# Edits to a minibinder against a Lactobacillus TetR/AcrR family protein

The target was the TetR/AcrR family transcriptional regulator C-terminal domain-containing protein from Lactobacillus.

Target sequence: MINHLQNYVVTQYNDLIDNKEKLPFLEMLKNIAAHQDTYELFFYFHLDRKLSENLDFSHYFVYPSDANAYDKIFVQAAVNAVIKYWLKNQCQESPEEINELIIDKIKCLGLLNNQQ

Starting binder sequence: PPSPSRRDIREFARPLIDIARENASSSGNGFFLFGMLLIVLVVIAEIDDDDDDDEEEEEEIEEEIAELLEEIG

The two are predicted to dock like this:
Amino acid sequence: MINHLQNYVVTQYNDLIDNKEKLPFLEMLKNIAAHQDTYELFFYFHLDRKLSENLDFSHYFVYPSDANAYDKIFVQAAVNAVIKYWLKNQCQESPEEINELIIDKIKCLGLLNNQQ
Amino acid sequence: PPSPSRRDIREFARPLIDIARENASSSGNGFFLFGMLLIVLVVIAEIDDDDDDDEEEEEEIEEEIAELLEEIG
Repeated sequence: MINHLQNYVVTQYNDLIDNKEKLPFLEMLKNIAAHQDTYELFFYFHLDRKLSENLDFSHYFVYPSDANAYDKIFVQAAVNAVIKYWLKNQCQESPEEINELIIDKIKCLGLLNNQQ
Repeated sequence: PPSPSRRDIREFARPLIDIARENASSSGNGFFLFGMLLIVLVVIAEIDDDDDDDEEEEEEIEEEIAELLEEIG
């Protein structure tokens, strides 16, 4: 019953990924700031741990061609932690400020292609 | 943090579906929001809470998620 819907959702999601464009990270941050209570509940129930197992945040970033799985996991974990801290601080920084902070850190690690 | 009940997850699912509807025309946000909705479905299926089982409401949530995915696809 649930497995049938889960298979449908996964298939549709994979189809969207195959036809995807770069995902707009700033727009996602704006959505998070606009709905803080919901996203805080998401992290309060530790649902982000399941998200990191089933969703790949790499779709928000373009990596150098020599980036490996550990590099992508590092970025995923770092972004998750920064967003959780931002929510704890009641999103005091604007989405534009948080976007710049995150992008600058990833660039400093050499984990972004020049396109970002 | 305490483990969520099935009721907790069902009540969380409603605002999340509403957020996804607001963003249905945005192709970029769709991937993240669908992933979050998928996690909600997985967590509901994993919780063994016989006293708080509401199959009809869970089916409604599943149908709303499926309809939303068709709208975006």

All structures and binding outcomes described here were computed, and none was measured.

## F12L+E22L+G35F

F12L+E22L+G35F was expected to weaken binding greatly relative to the starting design, which remained the baseline. In the binder's first helix, F12 had packed against target T38, L41, F42 and L47, and E22 had hydrogen-bonded to target H35. In its second helix, G35 had grazed target L51 and L55. The candidate could not be placed reliably on the target. Loss of the ring, loss of the hydrogen bond and crowding at position 35 were all plausible causes.

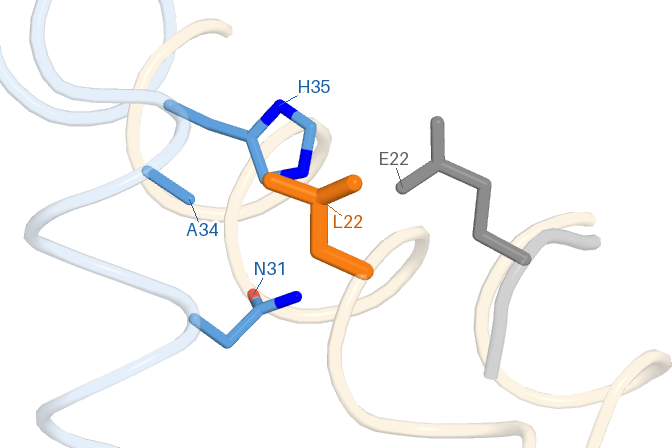
Binder edit E22L, overlaid on the baseline pose near target N31, A34 and H35, with the old side chain gray, the new one orange and target residues blue. Only one of the repeated predictions is pictured each time, with dashes for its possible hydrogen bonds; the description keeps to bonds found in a majority of the models.

## F34Y

In the computational screen, F34Y was predicted to weaken binding, and it was not retained. Binder F34, in the second helix, had made only marginal contact with target V9. Tyrosine added just a hydroxyl to the ring, yet no dependable bound structure emerged. The contacts did not explain the loss in this background.

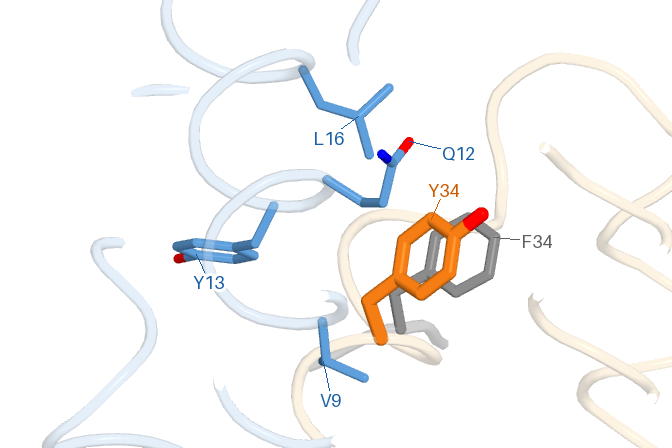
Binder edit F34Y beside target V9, Q12, Y13 and L16.

## N23S

The N23S candidate was modelled to bind the target worse than the baseline and was set aside. Binder N23, in the first helix, had only brushed target N31. Serine kept the position polar while shortening it, but the candidate's placement was uncertain and the cause remained unclear.

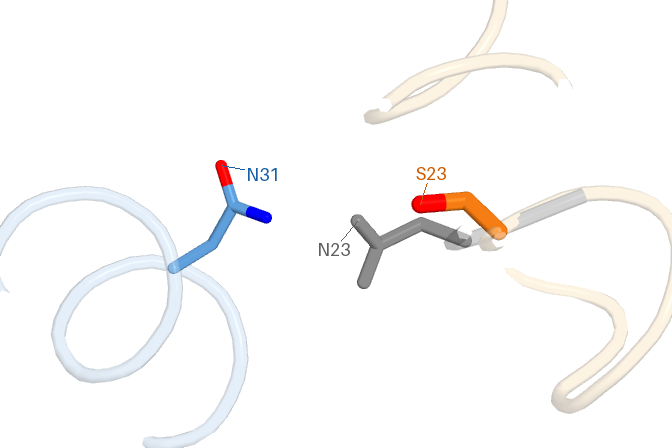
Binder edit N23S beside target N31.

## N23P+E46D+A66R

Predicted binding after N23P+E46D+A66R was worse than that of the baseline, which was kept. Binder E46, in the second helix, had formed a salt bridge with target K50, while binder A66, in the third, had no stable target contact. No reliable complex was obtained. Proline may have disturbed the first helix near target N31, or the shorter aspartate may have reached the lysine less well.

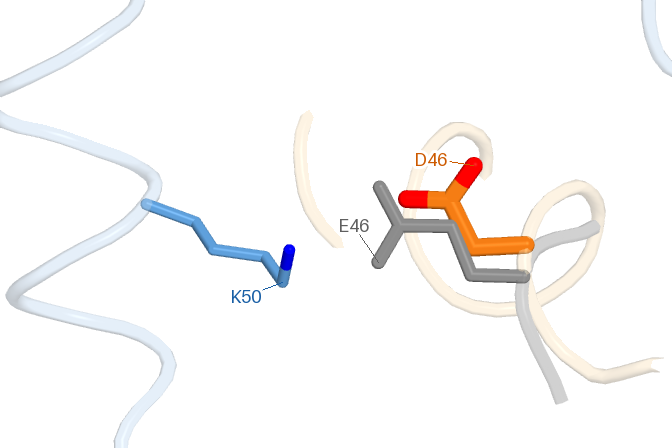
Binder edit E46D beside target K50.

## G30K

Introducing G30K increased the binder's predicted affinity, and this candidate became the baseline. The glycine, early in the second helix, had made no persistent target contact, whereas the lysine packed against target L16. Its methylene chain probably suited that nonpolar side chain, and replacing glycine may also have steadied the helix.

Nearby, binder G28 gained a backbone hydrogen bond to target Y60, binder F31 reached target L55, and binder N29 shifted from target M28 to N31. Binder E22 lost its hydrogen bond to target H35, and binder F32 its packing against target Y60.

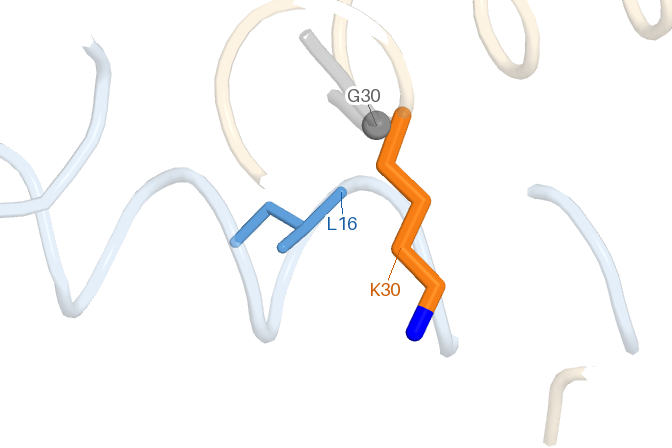
Binder edit G30K beside target L16.

## F32A

Modelled binding deteriorated sharply after F32A, and the edit was dropped. Binder F32, in the second helix, had sat among target M28, I32, Y39, L55 and F57. With alanine there, the binder had no well-defined position on the target. A methyl group presumably could not fill the hydrophobic space that the ring had occupied.

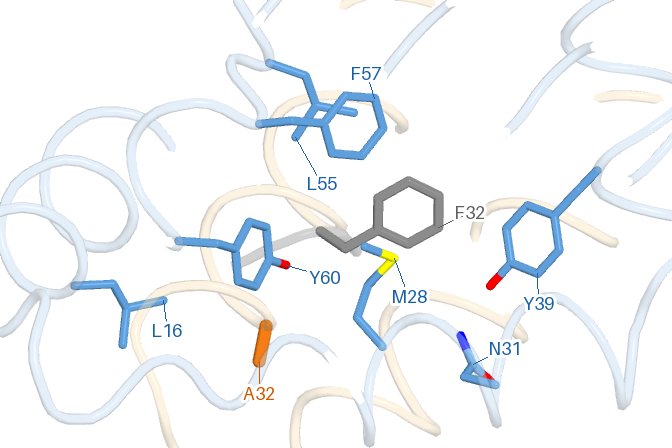
Binder edit F32A, overlaid on the baseline pose among target M28, Y39, L55, F57 and Y60.

## P4I+S26V+F31R

P4I+S26V+F31R was expected to weaken binding severely and was not carried forward. In the binder's loops, P4 had rested against target F45, and S26 had lightly touched target P24 and E27. Binder F31, in the second helix, had contacted target Y13, L16, I17, L23, L55, H59 and Y60. Placing a charge in that largely nonpolar pocket was a likely cause, but there was no trustworthy structure, and the loop edits could have contributed.

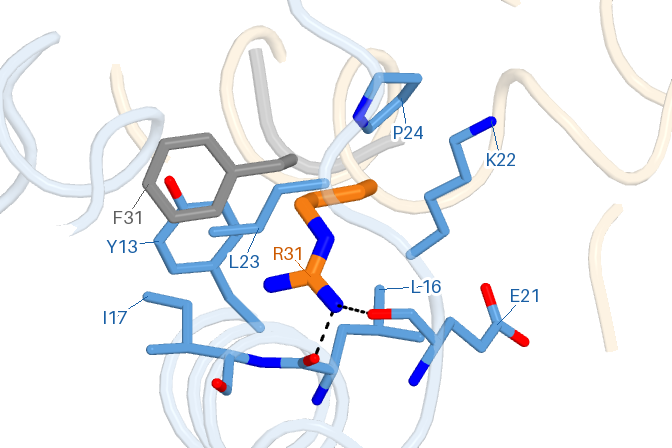
Binder edit F31R among target Y13, L16, I17 and L23.

## F31Q

F31Q was predicted to weaken binding, so the baseline stood. The glutamine still packed against target Y13 and L23 but gave up L16, I17, L55, H59 and Y60. Binder L38 also lost contact with target Q6. This single edit suggested that a flexible, polar amide was a poor substitute for a broad hydrophobic ring in this pocket.

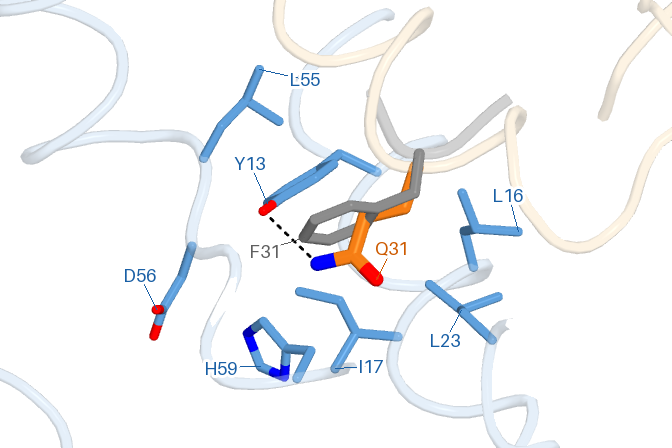
Binder edit F31Q among target Y13, L16, I17, L23, L55 and H59.

## P15V

The P15V candidate was modelled to bind about as well as the baseline and was not adopted. Proline and valine both packed against target T38 from the binder's first helix. Either compact nonpolar side chain appeared sufficient for that contact.

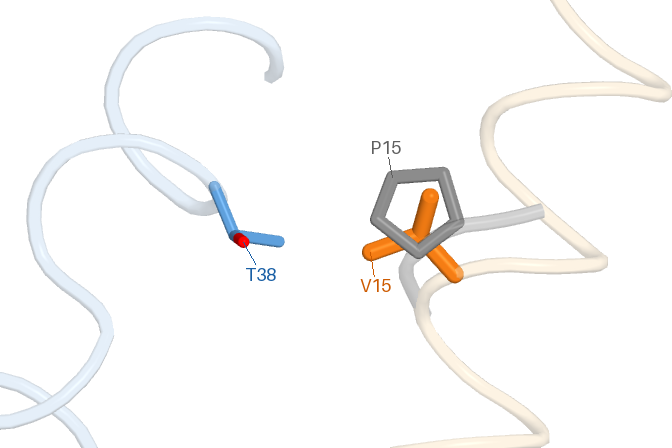
Binder edit P15V beside target T38.

## V43N

Computed binding after V43N was on par with that of the baseline, which was left unchanged. The valine, in the binder's second helix, had packed against target L47, which the asparagine only skimmed. Binder V42 gained contact with target I2, while binder F31 and I39 lost target L55 and K50, respectively. Close nonpolar packing at position 43 therefore seemed dispensable.

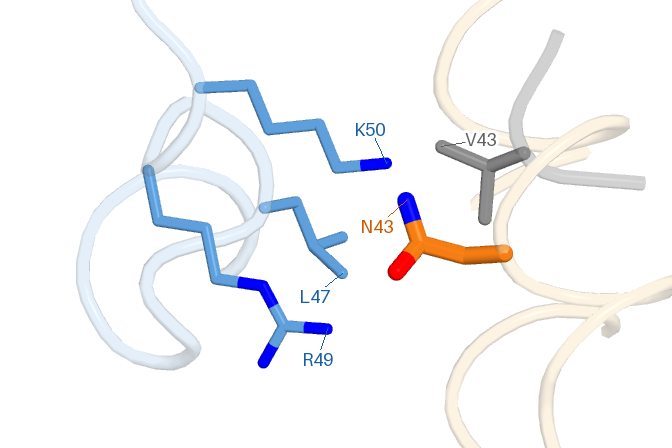
Binder edit V43N beside target L47, R49 and K50.

## G28A+N29S+F31A

Introducing G28A+N29S+F31A decreased predicted affinity, and none of these edits was kept. At the start of the binder's second helix, A28 packed against target P24 in place of the backbone hydrogen bond to target Y60. Binder S29 only grazed target E27 and N31, and binder A31 retained just Y13 and L23 of its target pocket.

Binder F32 also lost target L55 and F57. Gains elsewhere, including binder L38 against target L55, did not compensate. The result was consistent with a need for the ring at position 31, without isolating it.

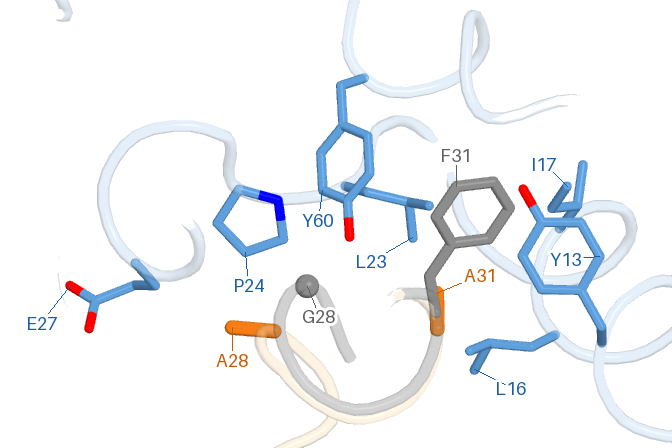
Binder edits F31A and G28A near target Y13, L23, P24 and Y60.

## V42T

Predicted binding improved after V42T, which joined G30K in the baseline. The valine, in the binder's second helix, had scarcely touched target Q6, whereas the threonine hydrogen-bonded to it. Exchanging a methyl for a hydroxyl probably gave the glutamine amide a partner with little change in shape. Binder E11, I19 and F34 also gained packing against target F45, Y39 and V9, respectively, while binder P4 lost target F45 and binder F12 lost target L41.

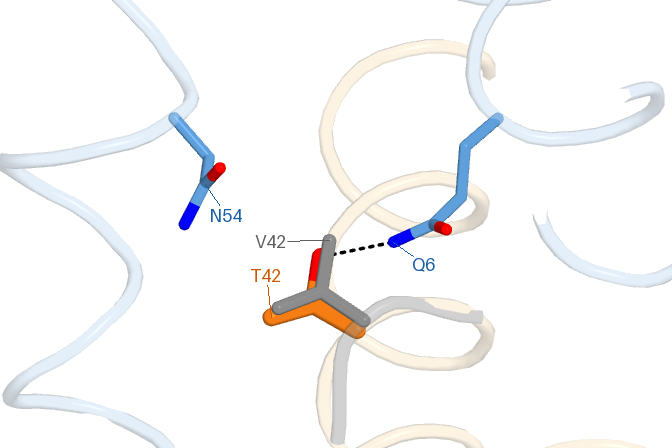
Binder edit V42T beside target Q6 and N54.

## N23S

On this baseline, N23S was expected to leave binding essentially unchanged, and it was not adopted. The serine hydrogen-bonded to target N31, where the asparagine had only brushed target N31 and H35, and binder A45 gained contact with target I2. The new bond may merely have replaced bonds to water. Since the same edit had been unfavorable in the starting design, its effect appeared to depend on background.

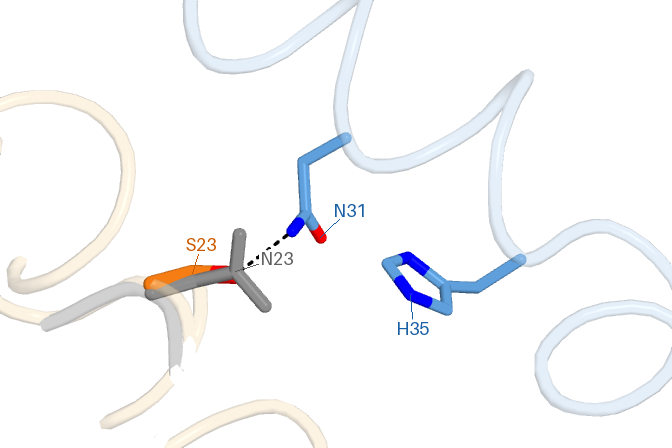
Binder edit N23S beside target N31 and H35.

## L16F+F34Y+A45E

L16F+F34Y+A45E was predicted to weaken binding greatly and was discarded, although each edited residue gained contacts. In the binder's first helix, F16 packed against target T38, Y39 and F42, where leucine had made little contact. In its second helix, Y34 added target Y13, and E45 packed against target I2 and hydrogen-bonded to target Q6.

However, binder P1, I9 and E11 lost target H46, L47 and F45, respectively. The added bulk may have displaced the binder's N-terminal region, but no single edit could be held responsible.

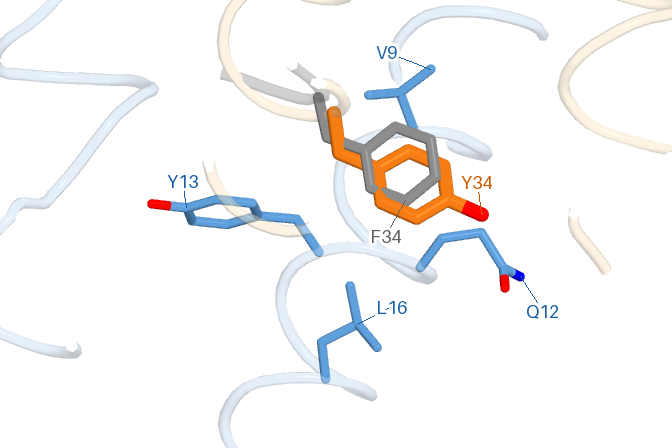
Binder edit F34Y with target V9, Q12, Y13 and L16.

## L38I

The L38I candidate was modelled to bind far worse, so leucine was retained. From the binder's second helix, L38 had packed against target Q6, V10 and N54. Isoleucine lost target Q6 and added V9 and Y13. Binder E11 and F12 lost target F45 and binder I19 lost target Y39, while the binder's N-terminal loop gained target Y44 and F45. Branching closer to the backbone may have shifted how the helices were seated, although the contacts did not fully explain so large an effect.

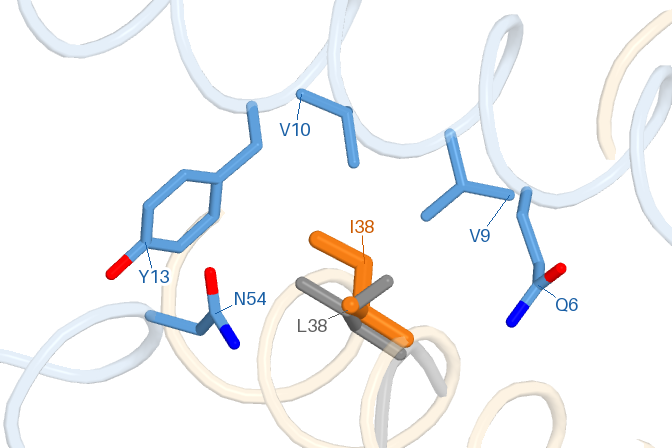
Binder edit L38I among target Q6, V9, V10, Y13 and N54.

## F32L+E62M+I65V

Computed binding after F32L+E62M+I65V was worse than that of the baseline, which stayed in place. Binder L32 kept target M28, I32, Y39 and F57 but lost L55. In the binder's third helix, M62 extended its packing from target I2 to M1 and L5, and V65 packed against target L5. The first helix lost contacts with target F45 and Y39. Incomplete filling of the pocket around binder position 32 would agree with the F32A result, though the other edits may have contributed.

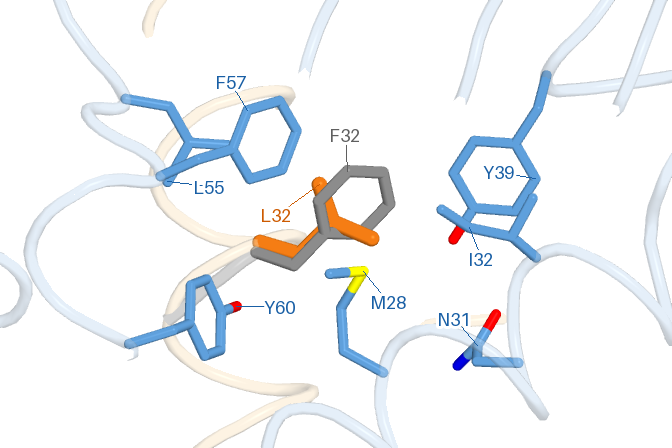
Binder edit F32L among target M28, I32, Y39, L55 and F57.

## P1H+F34Y+D49E

Introducing P1H+F34Y+D49E increased predicted affinity, and all three edits entered the baseline. Binder Y34 kept target V9, Q12 and L16 and added target Y13, a partly polar patch that could plausibly accommodate a hydroxylated ring. In the binder's loops, H1 only grazed target H46 and R49, where proline had packed against H46, and position 49 still had no steady contact. Binder S27 gained a hydrogen bond to the backbone of target K22, and binder V43 gained packing against target L47.

The gain could not be assigned to F34Y, which had been unfavorable alone in the starting design and had made the same contacts in the much poorer L16F+F34Y+A45E candidate.

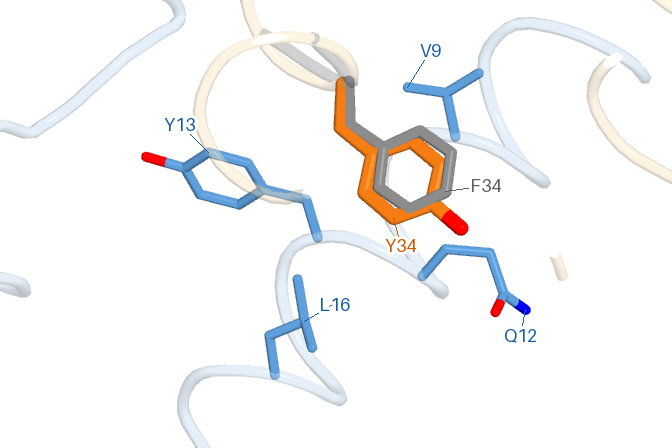
Binder edit F34Y near target V9, Q12, Y13 and L16.

## P1H+G30K+F34Y+V42T+D49E

The best design overall carried P1H+G30K+F34Y+V42T+D49E. It was predicted to bind far better than the starting design, with a confidently modelled interface.

Final binder sequence: HPSPSRRDIREFARPLIDIARENASSSGNKFFLYGMLLIVLTVIAEIDEDDDDDEEEEEEIEEEIAELLEEIG

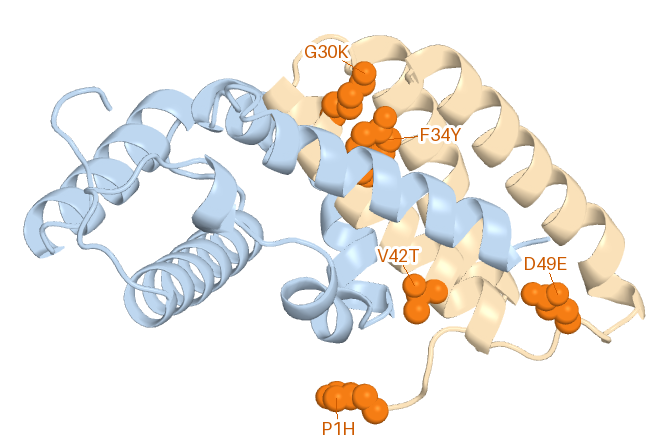
The final complex, with the target pale blue, the binder pale orange and side chains that differ from the start as orange spheres.

The predictions favored an interface carried by the binder's second helix, with phenylalanines at positions 31 and 32 in the target's hydrophobic pockets and leucine at 38. Around this core, they favored lysine at 30 against target L16 and a small hydrogen-bonding threonine at 42 facing target Q6. Binder F12 against target T38, F42 and L47, and the salt bridge from binder E46 to target K50, also appeared worth preserving, although both were altered only in combinations. Binder positions 15 and 43 tolerated the substitutions tried, while tyrosine at 34 fared well only in one combination.

The predictions disfavored small or polar replacements for the central rings, isoleucine at binder position 38, and combined enlargement of binder positions 16, 34 and 45. Extra local contacts were not enough to improve modelled binding in candidates whose first helix lost packing against target F45.